User: A phenylalanine sits among the acidic side chains of my target, the acyl carrier protein from Eisenbacteria bacterium.

The target sequence: MDDVLTQQVFSALAKVKPGVGEGLTAERTLESLGLDSLDTITLLFELEDQVGVSIPDEEARSARTVGDVIECIRRLKRVVAAGP

The starting nanobody: QVQLVESGGGLVQAGGSLRLACIASGRTSDIFAVAWFRQAPGKEREFVAAIRWSGTRTYYGESVKGRFTISRDNAKNTVYLQMNRLKPEDTAVYFCAAVVVQRDEYGGEYLDSFWGQGTQVTVSS

Backbone model:
């Protein structure tokens, strides 16, 4: 499905690791894309900038696949949008 | 295009404090973020802390959260790592890294990284 969040995550990945855009799927691991620890922190900052959510450190460390990242941010956006 | 110089490393007794500085020069207006990593002998490099250059957002490694504080002084292009309640297991070479916005020949943006040479921190009991 074309959803905006998935496109934002793919765009951020391509900015952090140029050339990674081809073959991106939710099942790819961040490690298989060649991201090291600095790349991962950079991705988190870029996603927070683009999406407007704050990602807790513990959730950031538990994400292993691109799909984990997408789902984490989708959940965080749902919480912000729901309000009290 | 960004050069980093670490300073402030040294020998300190357990329970003590030390303040590391990462001084950036060159095209510092393009800095996106700065991070500290450390590497002890025989261990993999470990994330310590990171700060978003244009804001107040920070991240900390679990082992240092509550003891270390990362901060920046934009007037001096400097990022500090305040290390309190130091333990022998904090002994390592500490590296700073800057993530910098770069532009390719078509005007697209990408992020690149530059590393300092590292500074030794030794915590004795």
């Amino acid at each position: 499905m074309d959803d905006v969040l998935t496109q934002q995550v793919f765009s951020a990945l391509a900015k952090v690791k140029p050339g990674v855009g081809e073959g991106l799927t939710a099942e790819r691991t961040l490690e298989s894309l060649g991201l090291d620890s600095l790349d991962t922190i950079t991705l988190l900052f870029e996603l927070e900038d683009q999406v407007g959510v704050s990602i807790p450190d513990e959730e950031a460390r538990s994400a292993r696949t691109v799909g984990d990242v997408i789902e984490c941010i989708r959940r965080l956006k749902r919480v912000v949008a729901a309000g009290p | 295009q960004v050069q980093l110089v670490e300073s402030g490393g040294g020998l300190v007794q357990a329970g003590g404090s030390l303040r590391l500085a990462c001084i950036a020069s060159g095209r510092t207006s393009d800095i996106f973020a700065v991070a500290w990593f450390r590497q002890a002998p025989g261990k993999e490099r470990e994330f310590v802390a990171a700060i978003r250059w244009s804001g107040t957002r920070t991240y900390y490694g679990e082992s240092v959260k509550g003891r270390f504080t990362i901060s920046r002084d934009n007037a001096k292009n400097t990022v500090y790592l305040q290390m309190n309640r130091l333990k022998p297991e904090d002994t390592a070479v500490y590296f700073c890294a800057a993530v910098v916005v770069q532009r390719d020949e078509y005007g697209g943006e990408y992020l690149d990284s530059f590393w300092g040479q590292g500074t030794q921190v030794t915590v004795s009991s």

How do they meet?

Reply: That residue is the target's Phe45, surrounded by the binder's Phe32, Ala33, Ala50, Arg52, Arg57 and Tyr59. The binder's CDR3 loop reaches target Lys15, Leu38 and Thr42. Numbering is sequential along each chain, not by an antibody scheme. All structures and binding changes here are computed, not measured.

User: Taking the best design so far as the template each time, does binding survive A50V+Y110D intact?

Reply: No, it is predicted to weaken sharply. In CDR2, Val50 keeps target Phe45 and adds Ile41, while CDR3's Asp110 still touches target Pro18. Binder Val99 slips off target Thr42, but these small changes don't explain the drop.

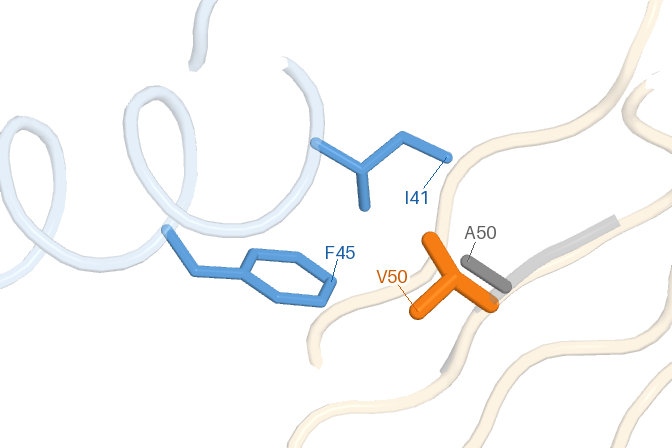
A50V beside target Ile41 and Phe45, with the old side chain gray, the new one orange and target residues blue. Only one of the repeated predictions is pictured each time, with dashes for its possible hydrogen bonds; the description keeps to bonds found in a majority of the models.

User: If we swap in R57Y+Y110L, does the binder hold on any differently?

Reply: Not really; the prediction is about the same, so the template stays. Tyr57 gives up arginine's salt bridges to target Glu48 and Asp57, but keeps Phe45, adds Val53 and Ser54, and hydrogen-bonds to Glu48's backbone, which may compensate. Leu110 still covers target Pro18.

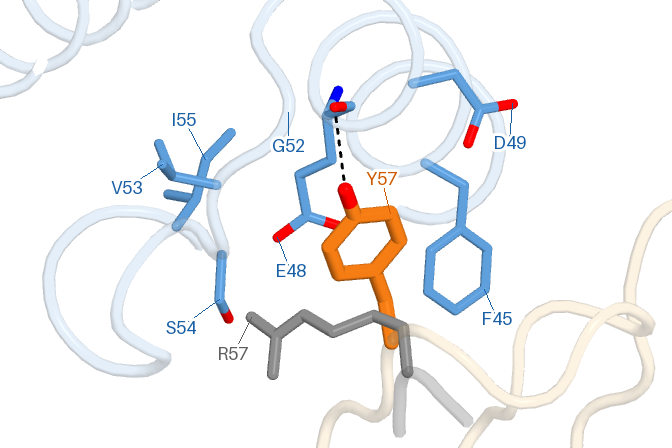
R57Y with target Phe45, Glu48, Val53 and Ser54.

User: Can you tell me whether Y110N+S113N improves or worsens binding?

Reply: It worsens predicted binding greatly. In the template, Tyr110 rests on target Pro18 and Ser113 grazes Leu38. The variant finds no reliable pose, so contacts offer no explanation.

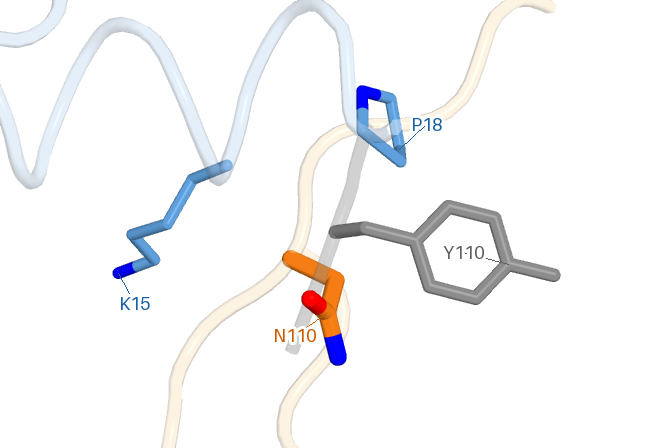
Y110N near target Lys15 and Pro18.

User: Is binding impaired by R57Y+Y59D?

Reply: No, it's predicted to be preserved, and the template stands. Tyr57 repeats its earlier contacts. Asp59 loses tyrosine's hydrogen bonds and its packing on target Leu44 and Phe45, and brings negative charge near target Asp57. The contacts don't explain this tolerance.

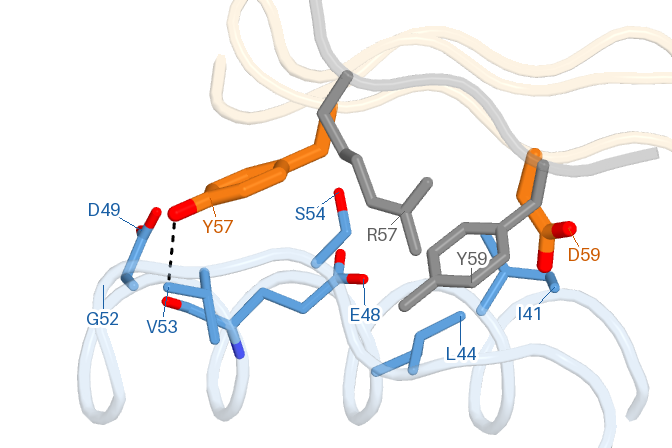
R57Y+Y59D near target Leu44, Glu48 and Ser54.

User: Any binding penalty from I51F+V99E?

Reply: Yes, a predicted penalty. Binder position 51 only brushes target Phe45 either way. Glu99 keeps valine's contacts with target Leu38 and Thr42 but approaches Asp39, so charge repulsion is a plausible cause.

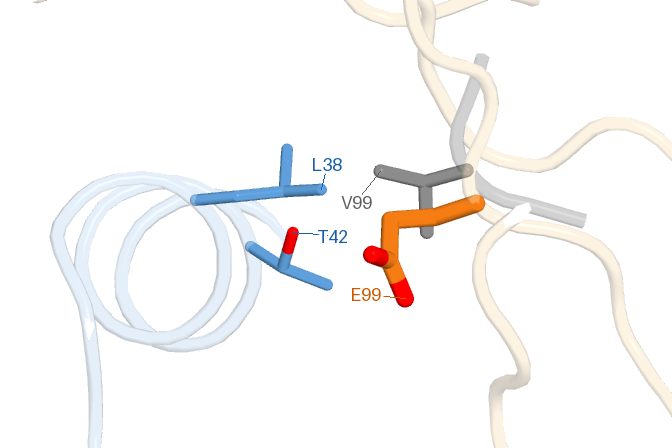
V99E with target Leu38 and Thr42.

User: Does binding survive R57S+L111F intact?

Reply: No, it is expected to fall steeply. The template's Arg57 supplies two salt bridges, and Leu111 nestles against target Lys15, Val16 and Thr42. Without a dependable pose for the variant, neither mutation can be singled out.

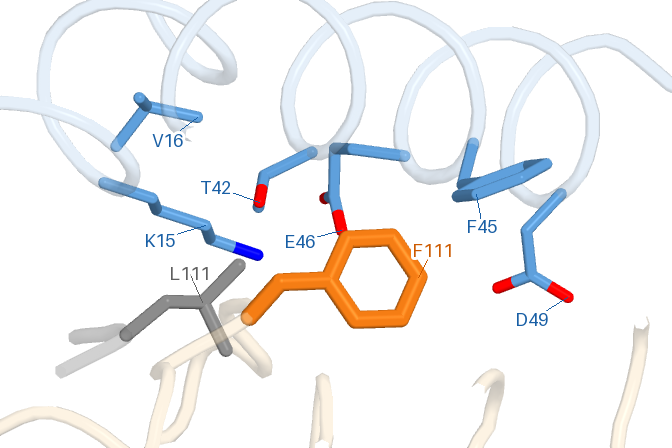
L111F near target Lys15, Val16, Thr42 and Glu46.

User: With Y110L+S113E, does the binder hold on any differently?

Reply: Yes, its modelled hold is far weaker, and no trustworthy pose emerges. Leu110 is tolerated alongside Tyr57, so suspicion falls on Glu113, which would put an acid near target Asp36 and Asp39.

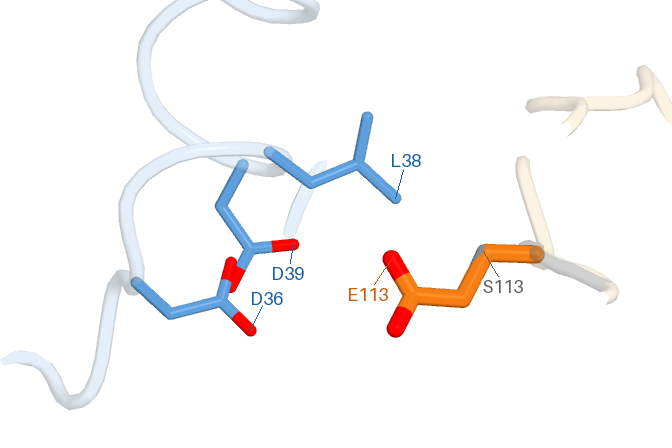
S113E laid onto the template's pose, near target Asp36, Leu38 and Asp39.

User: Does Y59V+S113R improve or worsen binding?

Reply: It improves predicted binding, and both mutations enter the template. Where serine hardly reached target Leu38, Arg113 lies against it and forms salt bridges with Asp36 and Asp39. Val59 retains only Phe45 of tyrosine's partners. The new charge pairing probably drives the gain, though it isn't tested alone.

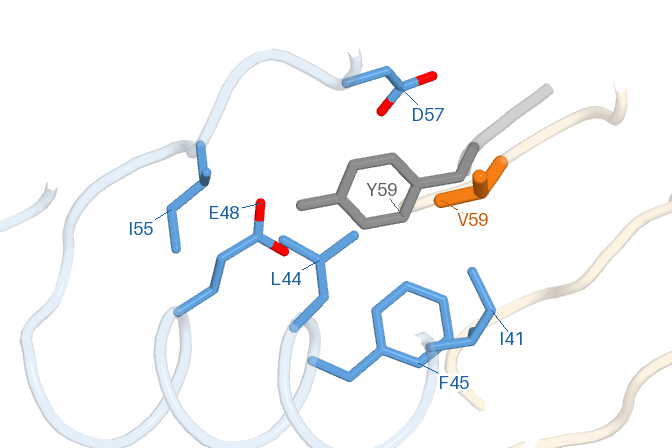
Y59V with target Leu44, Phe45, Glu48 and Asp57.

User: Is binding impaired by R52L+R57P?

Reply: Yes, severely in the prediction. Leu52 stays on target Phe45 but loses the salt bridge to Asp49. Pro57 drops the bridges to Glu48 and Asp57 and scarcely reaches Phe45. Removing both CDR2 charges with nothing in return likely suits this acidic patch poorly.

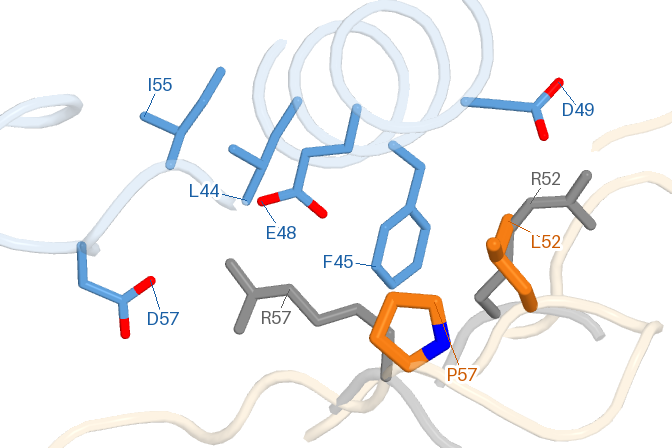
R52L+R57P with target Phe45, Glu48, Asp49 and Asp57.

User: Any penalty from E109Y+L111F?

Reply: None; it's a predicted bonus, and both are carried forward. Tyr109 trades a salt bridge with target Lys15 for hydrogen bonds to Glu46 and Gln50. Phe111 keeps leucine's backbone hydrogen bond to Lys15 and extends its packing to Val16 and Glu46. The rings seem to cover this surface more fully, so Phe111's earlier poor showing may reflect its pairing with Ser57 or the older template.

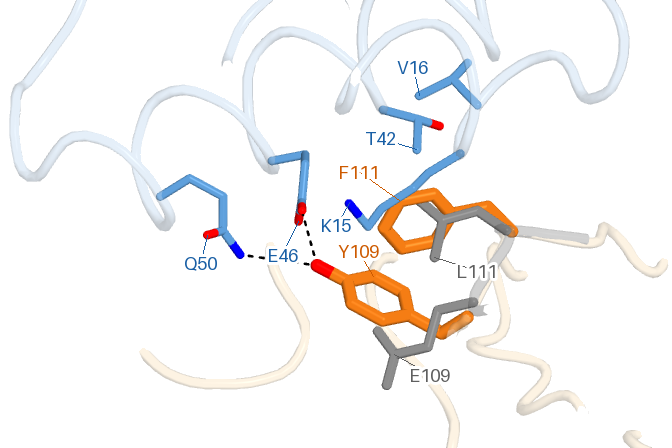
E109Y+L111F with target Lys15, Val16, Glu46 and Gln50.

User: Does binding survive R57H+F111D intact?

Reply: No, the computed loss is large. His57 keeps target Phe45 and hydrogen-bonds to Ser54, but forms no salt bridges. Asp111 makes no lasting contact, and binder Tyr109 lets go of target Glu46. A short acid probably cannot replace a ring on this partly nonpolar patch.

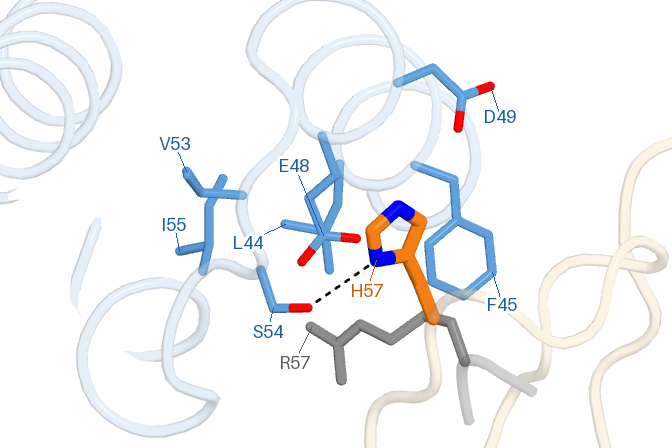
R57H with target Phe45, Glu48 and Ser54.

User: If we swap in F111V+R113N, does the hold change?

Reply: Yes, it is predicted to loosen greatly. Val111 only skims target Lys15 and Val16 and lacks the backbone hydrogen bond. Asn113 touches Leu38 but loses both aspartate bridges. Either loss could be responsible.

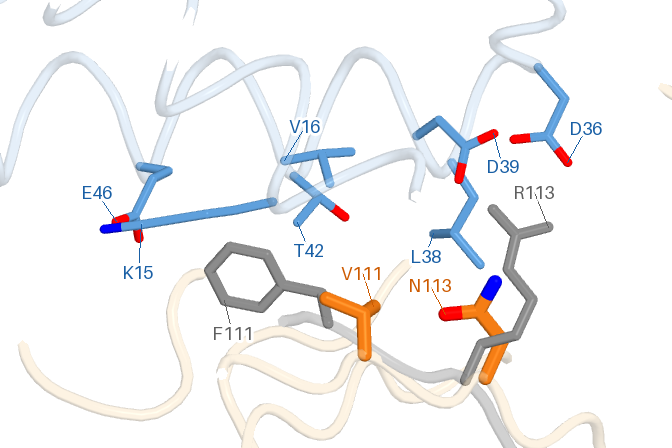
F111V+R113N with target Lys15, Val16, Asp36 and Asp39.

User: Can you tell me whether R52K+V59F improves or worsens binding?

Reply: It improves modelled binding, and this becomes the template. Lys52 preserves arginine's contact with target Phe45 and bridge to Asp49. Where valine touched only Phe45, Phe59 also reaches target Ile41, Leu44, Asp57, Ala60 and Arg61. That broader, largely hydrophobic fit is the likelier source of the gain.

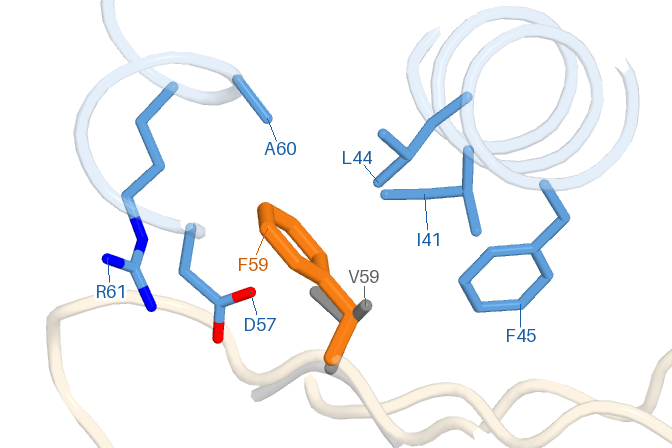
V59F with target Ile41, Leu44, Phe45, Ala60 and Arg61.

User: Is binding impaired by F32I+I51L?

Reply: Yes, it's predicted to be badly impaired. In CDR1, Phe32 spans target Thr42, Phe45 and Glu46, whereas Ile32 just grazes Thr42. Position 51 had little contact to lose, which points toward the missing ring.

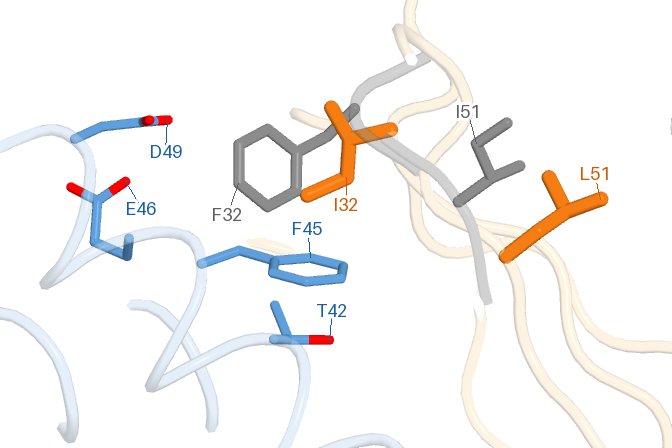
F32I+I51L near target Thr42, Phe45 and Glu46.

User: Any binding penalty from F32V+A33G?

Reply: Yes, a clear predicted penalty. Neither smaller residue stays in touch with the target, and binder Phe59 also leaves target Phe45. Shrinking both apparently opens up the enclosure around that ring.

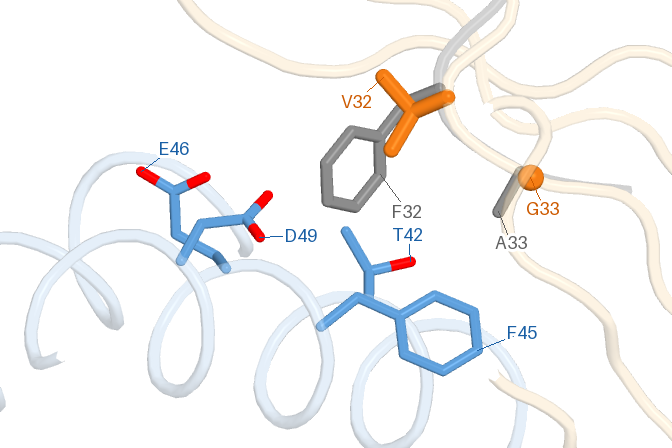
F32V+A33G near target Thr42, Phe45 and Glu46.

User: Does binding survive F111W+R113W intact?

Reply: No, it is expected to weaken drastically. Trp111 keeps phenylalanine's packing partners but loses the backbone hydrogen bond to target Lys15, and binder Tyr109 loses both its hydrogen bonds. Trp113 touches target Leu38 and Asp39 without salt bridges. Bulk seems a poor substitute for these polar links.

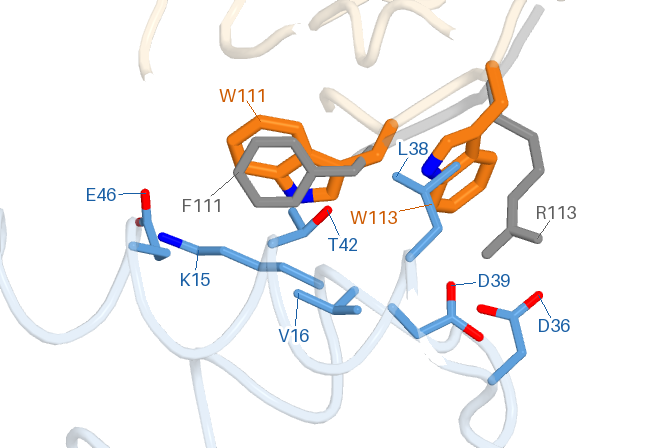
F111W+R113W with target Lys15, Leu38, Asp39 and Glu46.

User: With R57S+R113S, does the binder hold on any differently?

Reply: Yes, it loses hold in the prediction. Ser57 touches target Phe45 and hydrogen-bonds to Glu48, while Ser113 hardly reaches Leu38. Both arginines' salt bridges vanish, and a new one from binder Lys65 to target Asp57 apparently cannot make up for them.

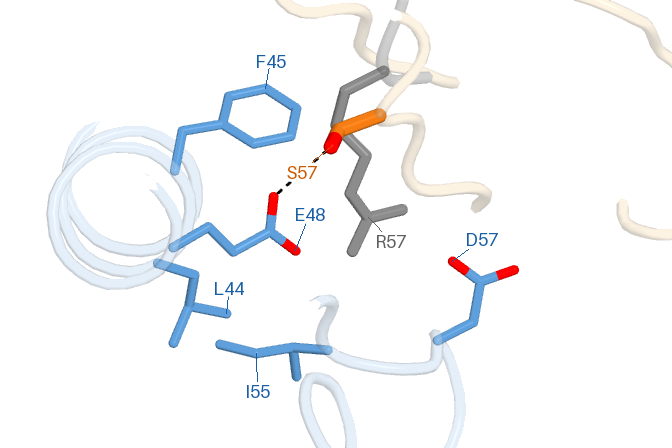
R57S with target Phe45, Glu48 and Asp57.

User: Which design comes out best, and what does this target want?

Reply: The best carries R52K+Y59F+E109Y+L111F+S113R. It has a confidently modelled interface and is predicted to bind far better than the start.

Its sequence: QVQLVESGGGLVQAGGSLRLACIASGRTSDIFAVAWFRQAPGKEREFVAAIKWSGTRTFYGESVKGRFTISRDNAKNTVYLQMNRLKPEDTAVYFCAAVVVQRDEYGGYYFDRFWGQGTQVTVSS

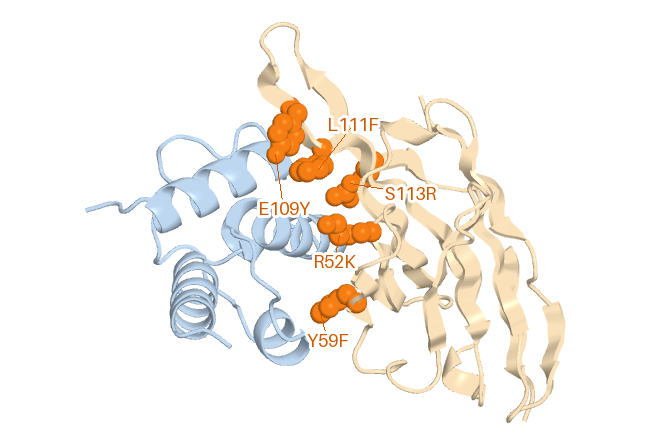
The whole final complex, with the target pale blue, the binder pale orange and side chains that differ from the start as orange spheres.

The predictions favor aromatic packing bordered by positive charge, although paired mutations leave individual credit uncertain. Around target Phe45, they favor binder Phe32 and Phe59, with Ala33 and Ala50 retained. In CDR3, they favor Tyr109 bonding to target Glu46 and Gln50, and Phe111 lying across Lys15, Val16 and Thr42.

For the target's acids, they favor lysine or arginine at binder position 52 facing Asp49, Arg113 facing Asp36 and Asp39, and Arg57 facing Glu48 and Asp57, though tyrosine is tolerated at 57.

They disfavor variants that put acids at binder positions 99, 110, 111 or 113, shrink Phe32, replace Phe111 with valine or tryptophan, or give up the arginine salt bridges without compensating contacts.